Mutating a minibinder against a Rhodospirillaceae amino acid-binding protein

Target, the amino acid-binding protein from a Rhodospirillaceae bacterium: MPVDVRIAISCADRSGLLATITGRLFDLGADLGDTTFAVIGTSAEFTSMVSLPDTISAEFTKSELSKLDKTKITNISVEPYNLRSTHVEKKHITHQIELHGADRPGLIARLAEVFAEFGANILRMDSEHIVEEYKVNYVIRFEVWIPNTRAKSCLSAADNVASSLGLICKTIAL

Starting binder: NRQLRRLQQLYQEAQRLIRSGRMTRERNLPYFLEMSQIVDDNPDDPRYREVFREFRQAFREYAAQ

Modelled complex:
Amino acid sequence: MPVDVRIAISCADRSGLLATITGRLFDLGADLGDTTFAVIGTSAEFTSMVSLPDTISAEFTKSELSKLDKTKITNISVEPYNLRSTHVEKKHITHQIELHGADRPGLIARLAEVFAEFGANILRMDSEHIVEEYKVNYVIRFEVWIPNTRAKSCLSAADNVASSLGLICKTIAL
Amino acid sequence: NRQLRRLQQLYQEAQRLIRSGRMTRERNLPYFLEMSQIVDDNPDDPRYREVFREFRQAFREYAAQ
Repeated sequence: MPVDVRIAISCADRSGLLATITGRLFDLGADLGDTTFAVIGTSAEFTSMVSLPDTISAEFTKSELSKLDKTKITNISVEPYNLRSTHVEKKHITHQIELHGADRPGLIARLAEVFAEFGANILRMDSEHIVEEYKVNYVIRFEVWIPNTRAKSCLSAADNVASSLGLICKTIAL
Repeated sequence: NRQLRRLQQLYQEAQRLIRSGRMTRERNLPYFLEMSQIVDDNPDDPRYREVFREFRQAFREYAAQ
């Protein structure tokens, strides 16, 4: 029986890091499920749901991954993960929402509260400061699942919060 | 050198499976595991790492087709 694991790696960013990690997992016979990879500052974060072949243990996988960049890896975990839930409905992204403007304290919290109020699930969120000419702008990106019956209201509420804070809000339905 | 010859033999066997279209991820894994151990046992000789790198690249290219 294949073993399902959750793999998480934190390390200093470098060119080719994702290719190195995923290539070694491929070499080991692993199949990647849901995966995220992001660079924040000088650090990279890799998280993946992975199915390992019967012949490869979680501990062996961790050992092999640790060898890839010993001087730059700051944390690595490979933990068994139980994917056999018959009651879990996988939610997919229904909307992408991008907000752009000046950074303000509590901005992400206020926007997240709107999504929570309407029963939406935030599946991914990132933010960054972007230097444009003579100012620094803040960009926030949400990828969310919003219940179909509440989507218009939810997006209107998010837009109202954005407008009250002087932010431009763009939404794309998928 | 006995271990280097073994490493090269494993690579040649894997190459034959690749050229005949019979290689699979399941069949490749035992080659990877044994070759990886031989390379780990010989860290000071770059020829081991080079053969292993060629092996890994050959299978990845094959699998992408």

Every structure and outcome here comes from computer prediction, with nothing measured in an assay.

1. True or false: mutating the binder's L to F at position 29 leaves predicted binding about equal to that of the template (the best design so far, initially the starting binder)? Result: False; it is far worse. L29, in helix 2, nestles against target L28, P53 and I56, whereas the mutant cannot be placed reliably. The aromatic ring may be too bulky for this nonpolar patch.

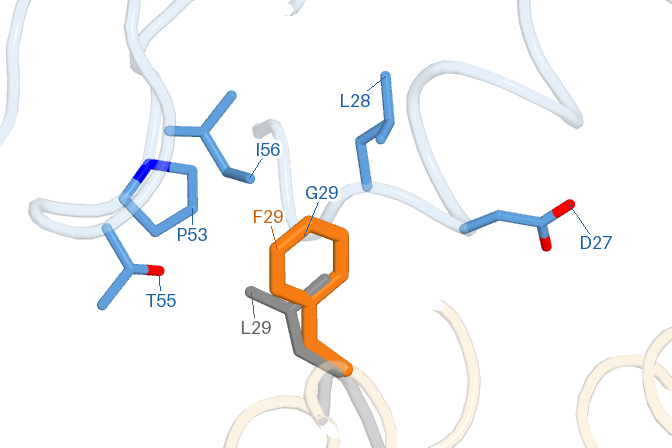
L to F at position 29, overlaid on the template's pose near target L28, P53 and I56, with old side chains gray, new ones orange and target residues blue. Only one of the repeated predictions is pictured each time, with dashes for its possible hydrogen bonds; a bond that most other predictions lack is treated as absent in the text.

2. Will S to T at position 36, with R to K at position 56, let the binder engage more strongly? Result: No, predicted binding is weaker. Binder S36 in helix 2 grazes target E64, and R56 in helix 3 lies against target D27. Both mutations are conservative, yet the mutant's placement is uncertain, and either could be responsible.

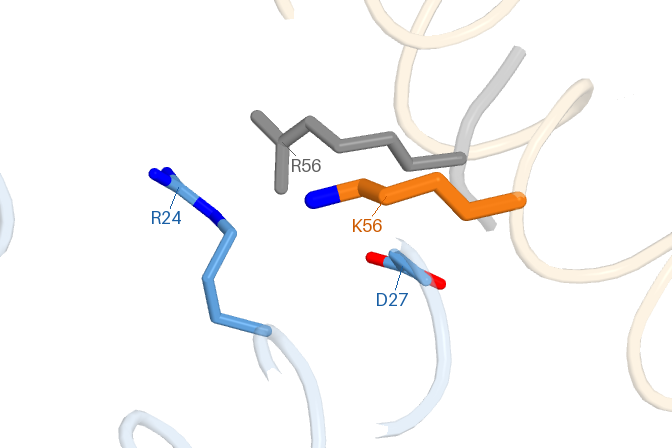
R to K at position 56, with target R24 and D27.

3. How does predicted affinity change with F to R at position 32 and L to Y at position 33? Result: It falls sharply. In helix 2, binder F32 covers target D27 and L28, while L33 meets target I56 and F60. No dependable complex emerges. Added charge or bulk may disrupt this largely nonpolar contact.

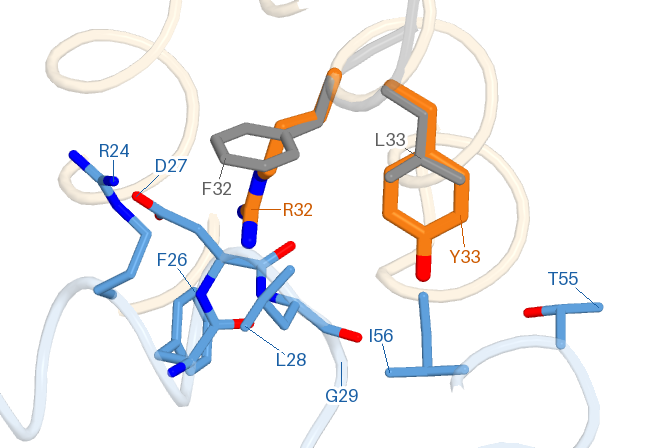
F to R at position 32 and L to Y at position 33, overlaid on the template's pose near target D27, L28 and I56.

4. Is L to M at position 33, with F to H at position 52, worth pursuing? Result: Yes, it is predicted to bind better and becomes the template. Binder M33 keeps the contacts with target I56 and F60, and position 52, in helix 3, has no stable contact before or after. Binder F32 now reaches target F60 and E64, and S36 hydrogen-bonds to E64. Flexible methionine may let helix 2 settle closer, though neither mutation is tried alone.

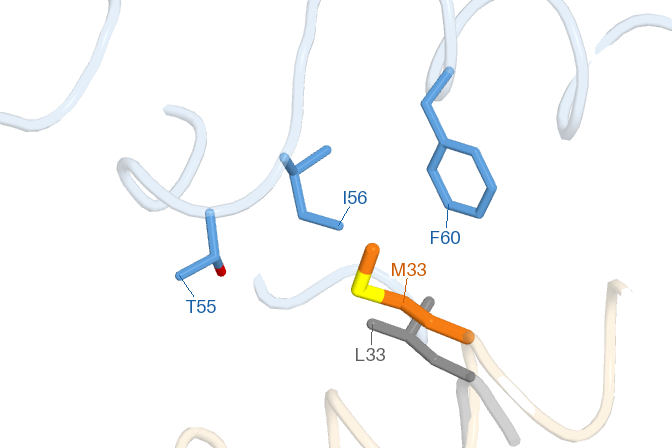
L to M at position 33, with target T55, I56 and F60.

5. S to R at position 36: keep or toss? Result: Toss; predicted binding worsens greatly. Binder S36 hydrogen-bonds to target E64 and K67, while the mutant has no trustworthy placement. Arginine could in principle pair with E64, but it probably crowds the site or repels K67.

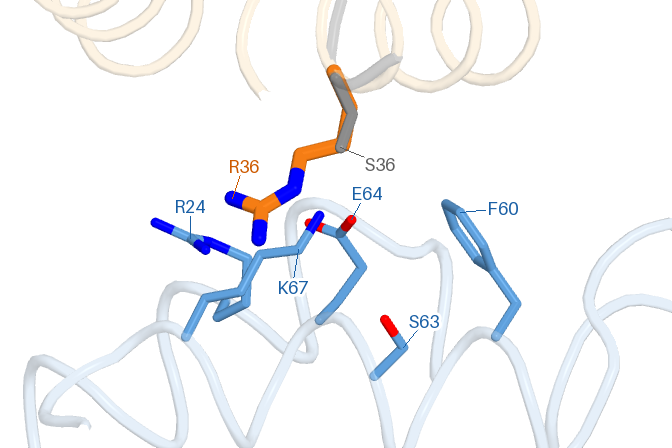
S to R at position 36, overlaid on the template's pose near target F60, E64 and K67.

6. Would R to G at position 60 be preferred over the template? Result: No, the template is predicted to bind far better. Binder R60, in helix 3, forms a salt bridge with target D27, rests on G23 and F26, and hydrogen-bonds to the G23 backbone. Glycine leaves the binding mode unresolved, plausibly because it removes the side chain and loosens the helix.

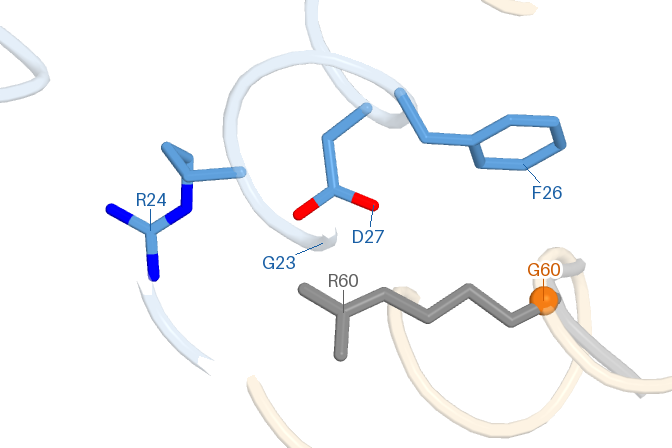
R to G at position 60, overlaid on the template's pose near target G23, F26 and D27.

7. True or false: M to E at position 33, with S to Y at position 36, binds about as well as the template? Result: False; predicted binding is far worse, with no reliable arrangement. Glutamate would bring charge against target I56 and F60, and tyrosine would put a large ring where serine bonds to target E64 and K67. Either could do the harm.

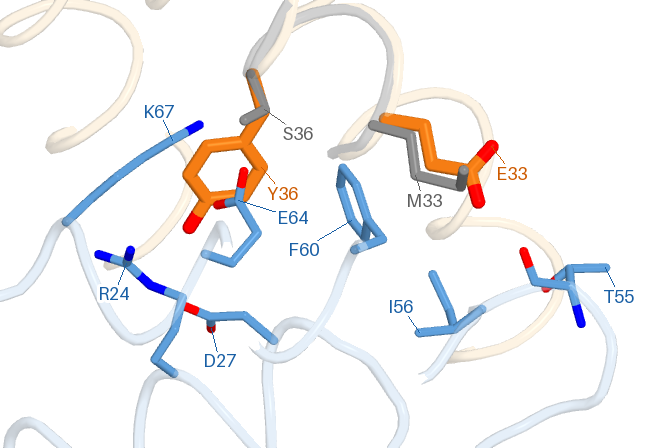
M to E at position 33 and S to Y at position 36, overlaid on the template's pose near target I56, F60, E64 and K67.

8. Will F to Y at position 32 strengthen engagement? Result: Yes, predicted binding is stronger, and this becomes the template. The ring still touches target R24, D27, L28, F60 and E64, and its new hydroxyl hydrogen-bonds to E64. That bond likely explains the gain, which comes even though binder R60 loses its bond to the target's G23 backbone.

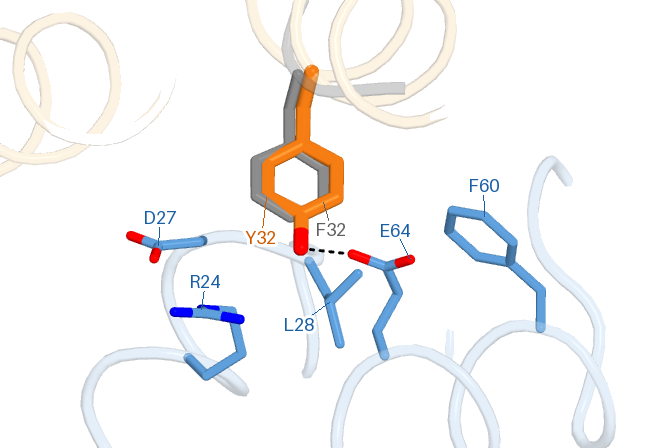
F to Y at position 32, with target R24, D27, L28, F60 and E64.

9. What happens to predicted affinity with L to N at position 29 and F to L at position 59? Result: It drops steeply, and the complex is poorly defined. Asparagine is a polar substitute beside target L28, P53 and I56, while leucine removes the helix 3 ring that leans on target F26. Both plausibly weaken hydrophobic packing, but their effects cannot be separated.

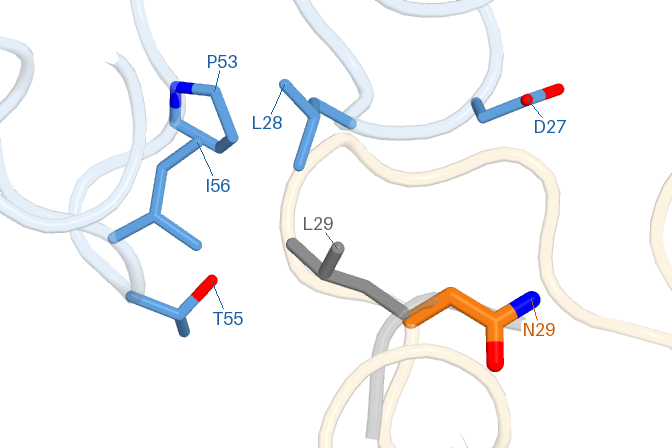
L to N at position 29, overlaid on the template's pose near target L28, P53 and I56.

10. Is R to E at position 5, with M to Q at position 33, worth pursuing? Result: Yes, modelled binding improves, making this the template. Position 5, in helix 1, has no lasting target contact either way. Binder Q33 stays against target I56 and F60 and adds a hydrogen bond to the T55 backbone. Binder S36 gains contact with target F60, while R25 loses its bond to the target's G29 backbone. The new bond may help, but the credit belongs to the pair of mutations.

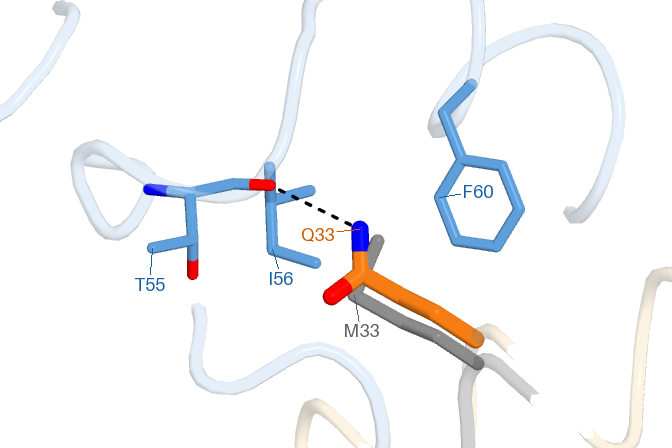
M to Q at position 33, with target T55, I56 and F60.

11. R to G at position 56: keep or toss? Result: Toss; predicted binding is much worse. Binder R56 lies against target R24 and forms a salt bridge with D27, which glycine only brushes. Binder S36 also leaves target F60, although R25 regains its bond to target G29. The salt bridge apparently outweighs any repulsion from R24, and glycine may also destabilize helix 3.

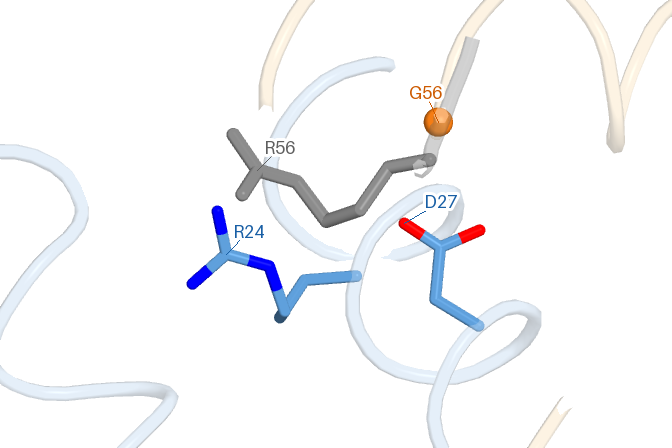
R to G at position 56, with target R24 and D27.

12. Would Q to T at position 33 be preferred over the template? Result: No; predicted binding is about the same, so Q33 stays. Shorter threonine still touches target F60 but loses I56 and the T55 hydrogen bond, and binder S36 slips off F60. These contacts appear dispensable, which cautions against crediting the T55 bond for design 10.

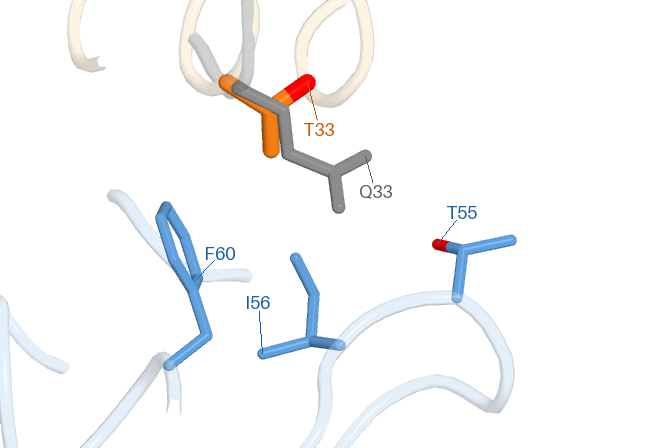
Q to T at position 33, with target T55, I56 and F60.

13. True or false: R to N at position 56, with F to W at position 59, binds about as well as the template? Result: False; it is predicted to bind far worse. Binder N56 touches target D27 without a salt bridge, while W59 still meets target F26. Binder R25 loses its bond to the target's A30 backbone, and S36 its contact with target F60. The missing charge fits design 11, though tryptophan may contribute.

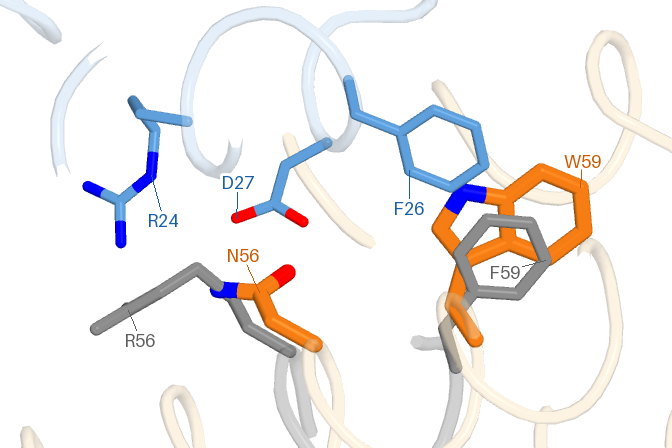
R to N at position 56 and F to W at position 59, with target R24, F26 and D27.

14. Will D to G at position 40 give stronger engagement? Result: No, predicted binding is much weaker. Binder D40, in helix 2, forms a salt bridge with target K67 despite the nearby negative E64. With glycine, the binder's position is uncertain, suggesting that the charge pair, helix stability or both matter here.

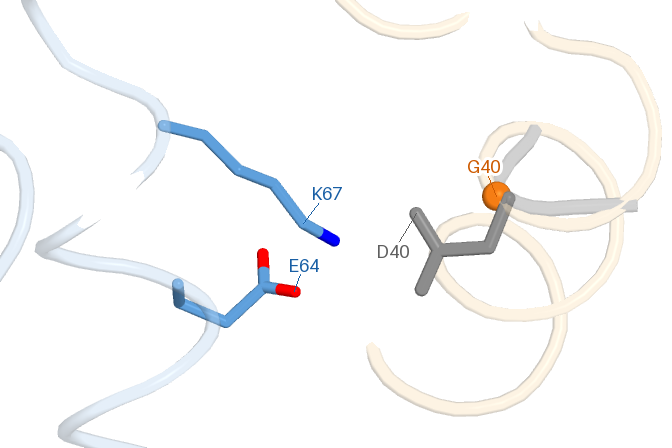
D to G at position 40, overlaid on the template's pose near target E64 and K67.

15. How does predicted affinity respond to R to I at position 25 and L to F at position 29? Result: It falls a long way, and no convincing complex forms. Binder R25, in helix 2, touches target F26 and G29, bonds to the A30 backbone and pairs with D31. Isoleucine can make neither polar interaction, but F29 alone was already damaging in design 1, so the cost of losing R25 is unclear.

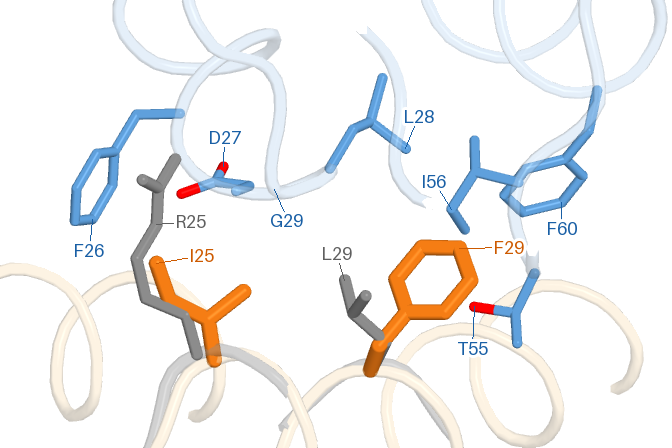
R to I at position 25 and L to F at position 29, overlaid on the template's pose near target F26, L28, G29 and I56.

16. Is Y to F at position 32 worth pursuing? Result: No, it is predicted to bind worse. The ring keeps the same target neighbours but loses the hydrogen bond to target E64. This reversal of design 8 supports the hydroxyl as the useful feature.

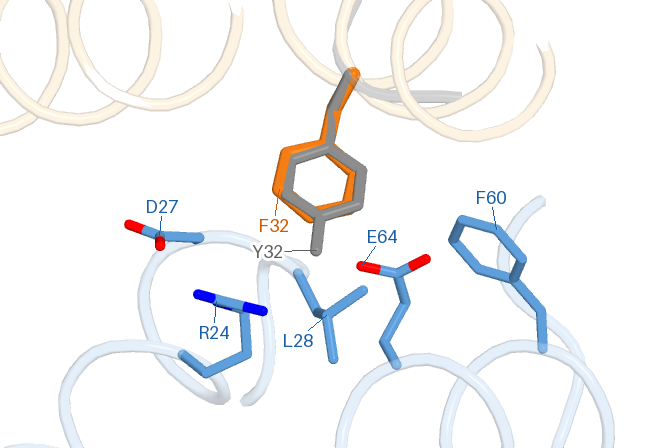
Y to F at position 32, with target R24, D27, L28, F60 and E64.

The best overall is design 10, with a confidently modelled interface and far better predicted binding than the start. It carries R to E at position 5, F to Y at position 32, L to Q at position 33 and F to H at position 52.

Final binder: NRQLERLQQLYQEAQRLIRSGRMTRERNLPYYQEMSQIVDDNPDDPRYREVHREFRQAFREYAAQ

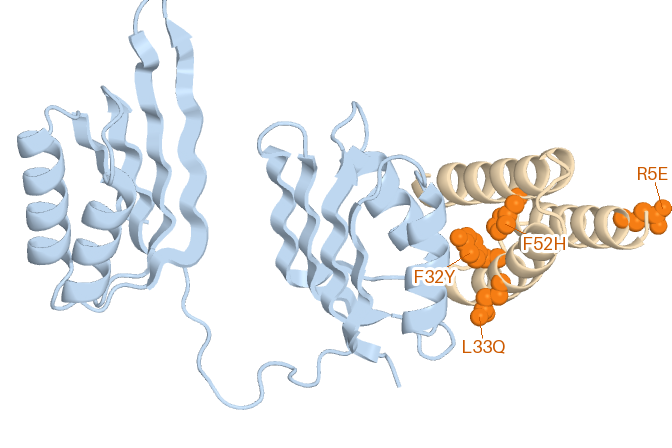
The final complex, with the target pale blue, the binder pale orange and side chains that differ from the start as orange spheres.

On binder helix 2, the predictions favor leucine at position 29 for target L28, P53 and I56, and tyrosine at 32 to cover the D27, L28 and F60 surface and bond to E64. They also favor a small serine at 36 and an aspartate at 40 facing target K67. Position 33 is more forgiving, with uncharged glutamine and threonine doing about equally well beside target F60.

On helix 3, they favor arginines at 56 and 60, both paired with target D27. Binder R25 reaches target D31, and F59 and A63 sit against target F26, though none of these is mutated alone. The predictions argue against phenylalanine at 29, arginine at 36, and glycine in place of the salt-bridging residues at 40, 56 and 60.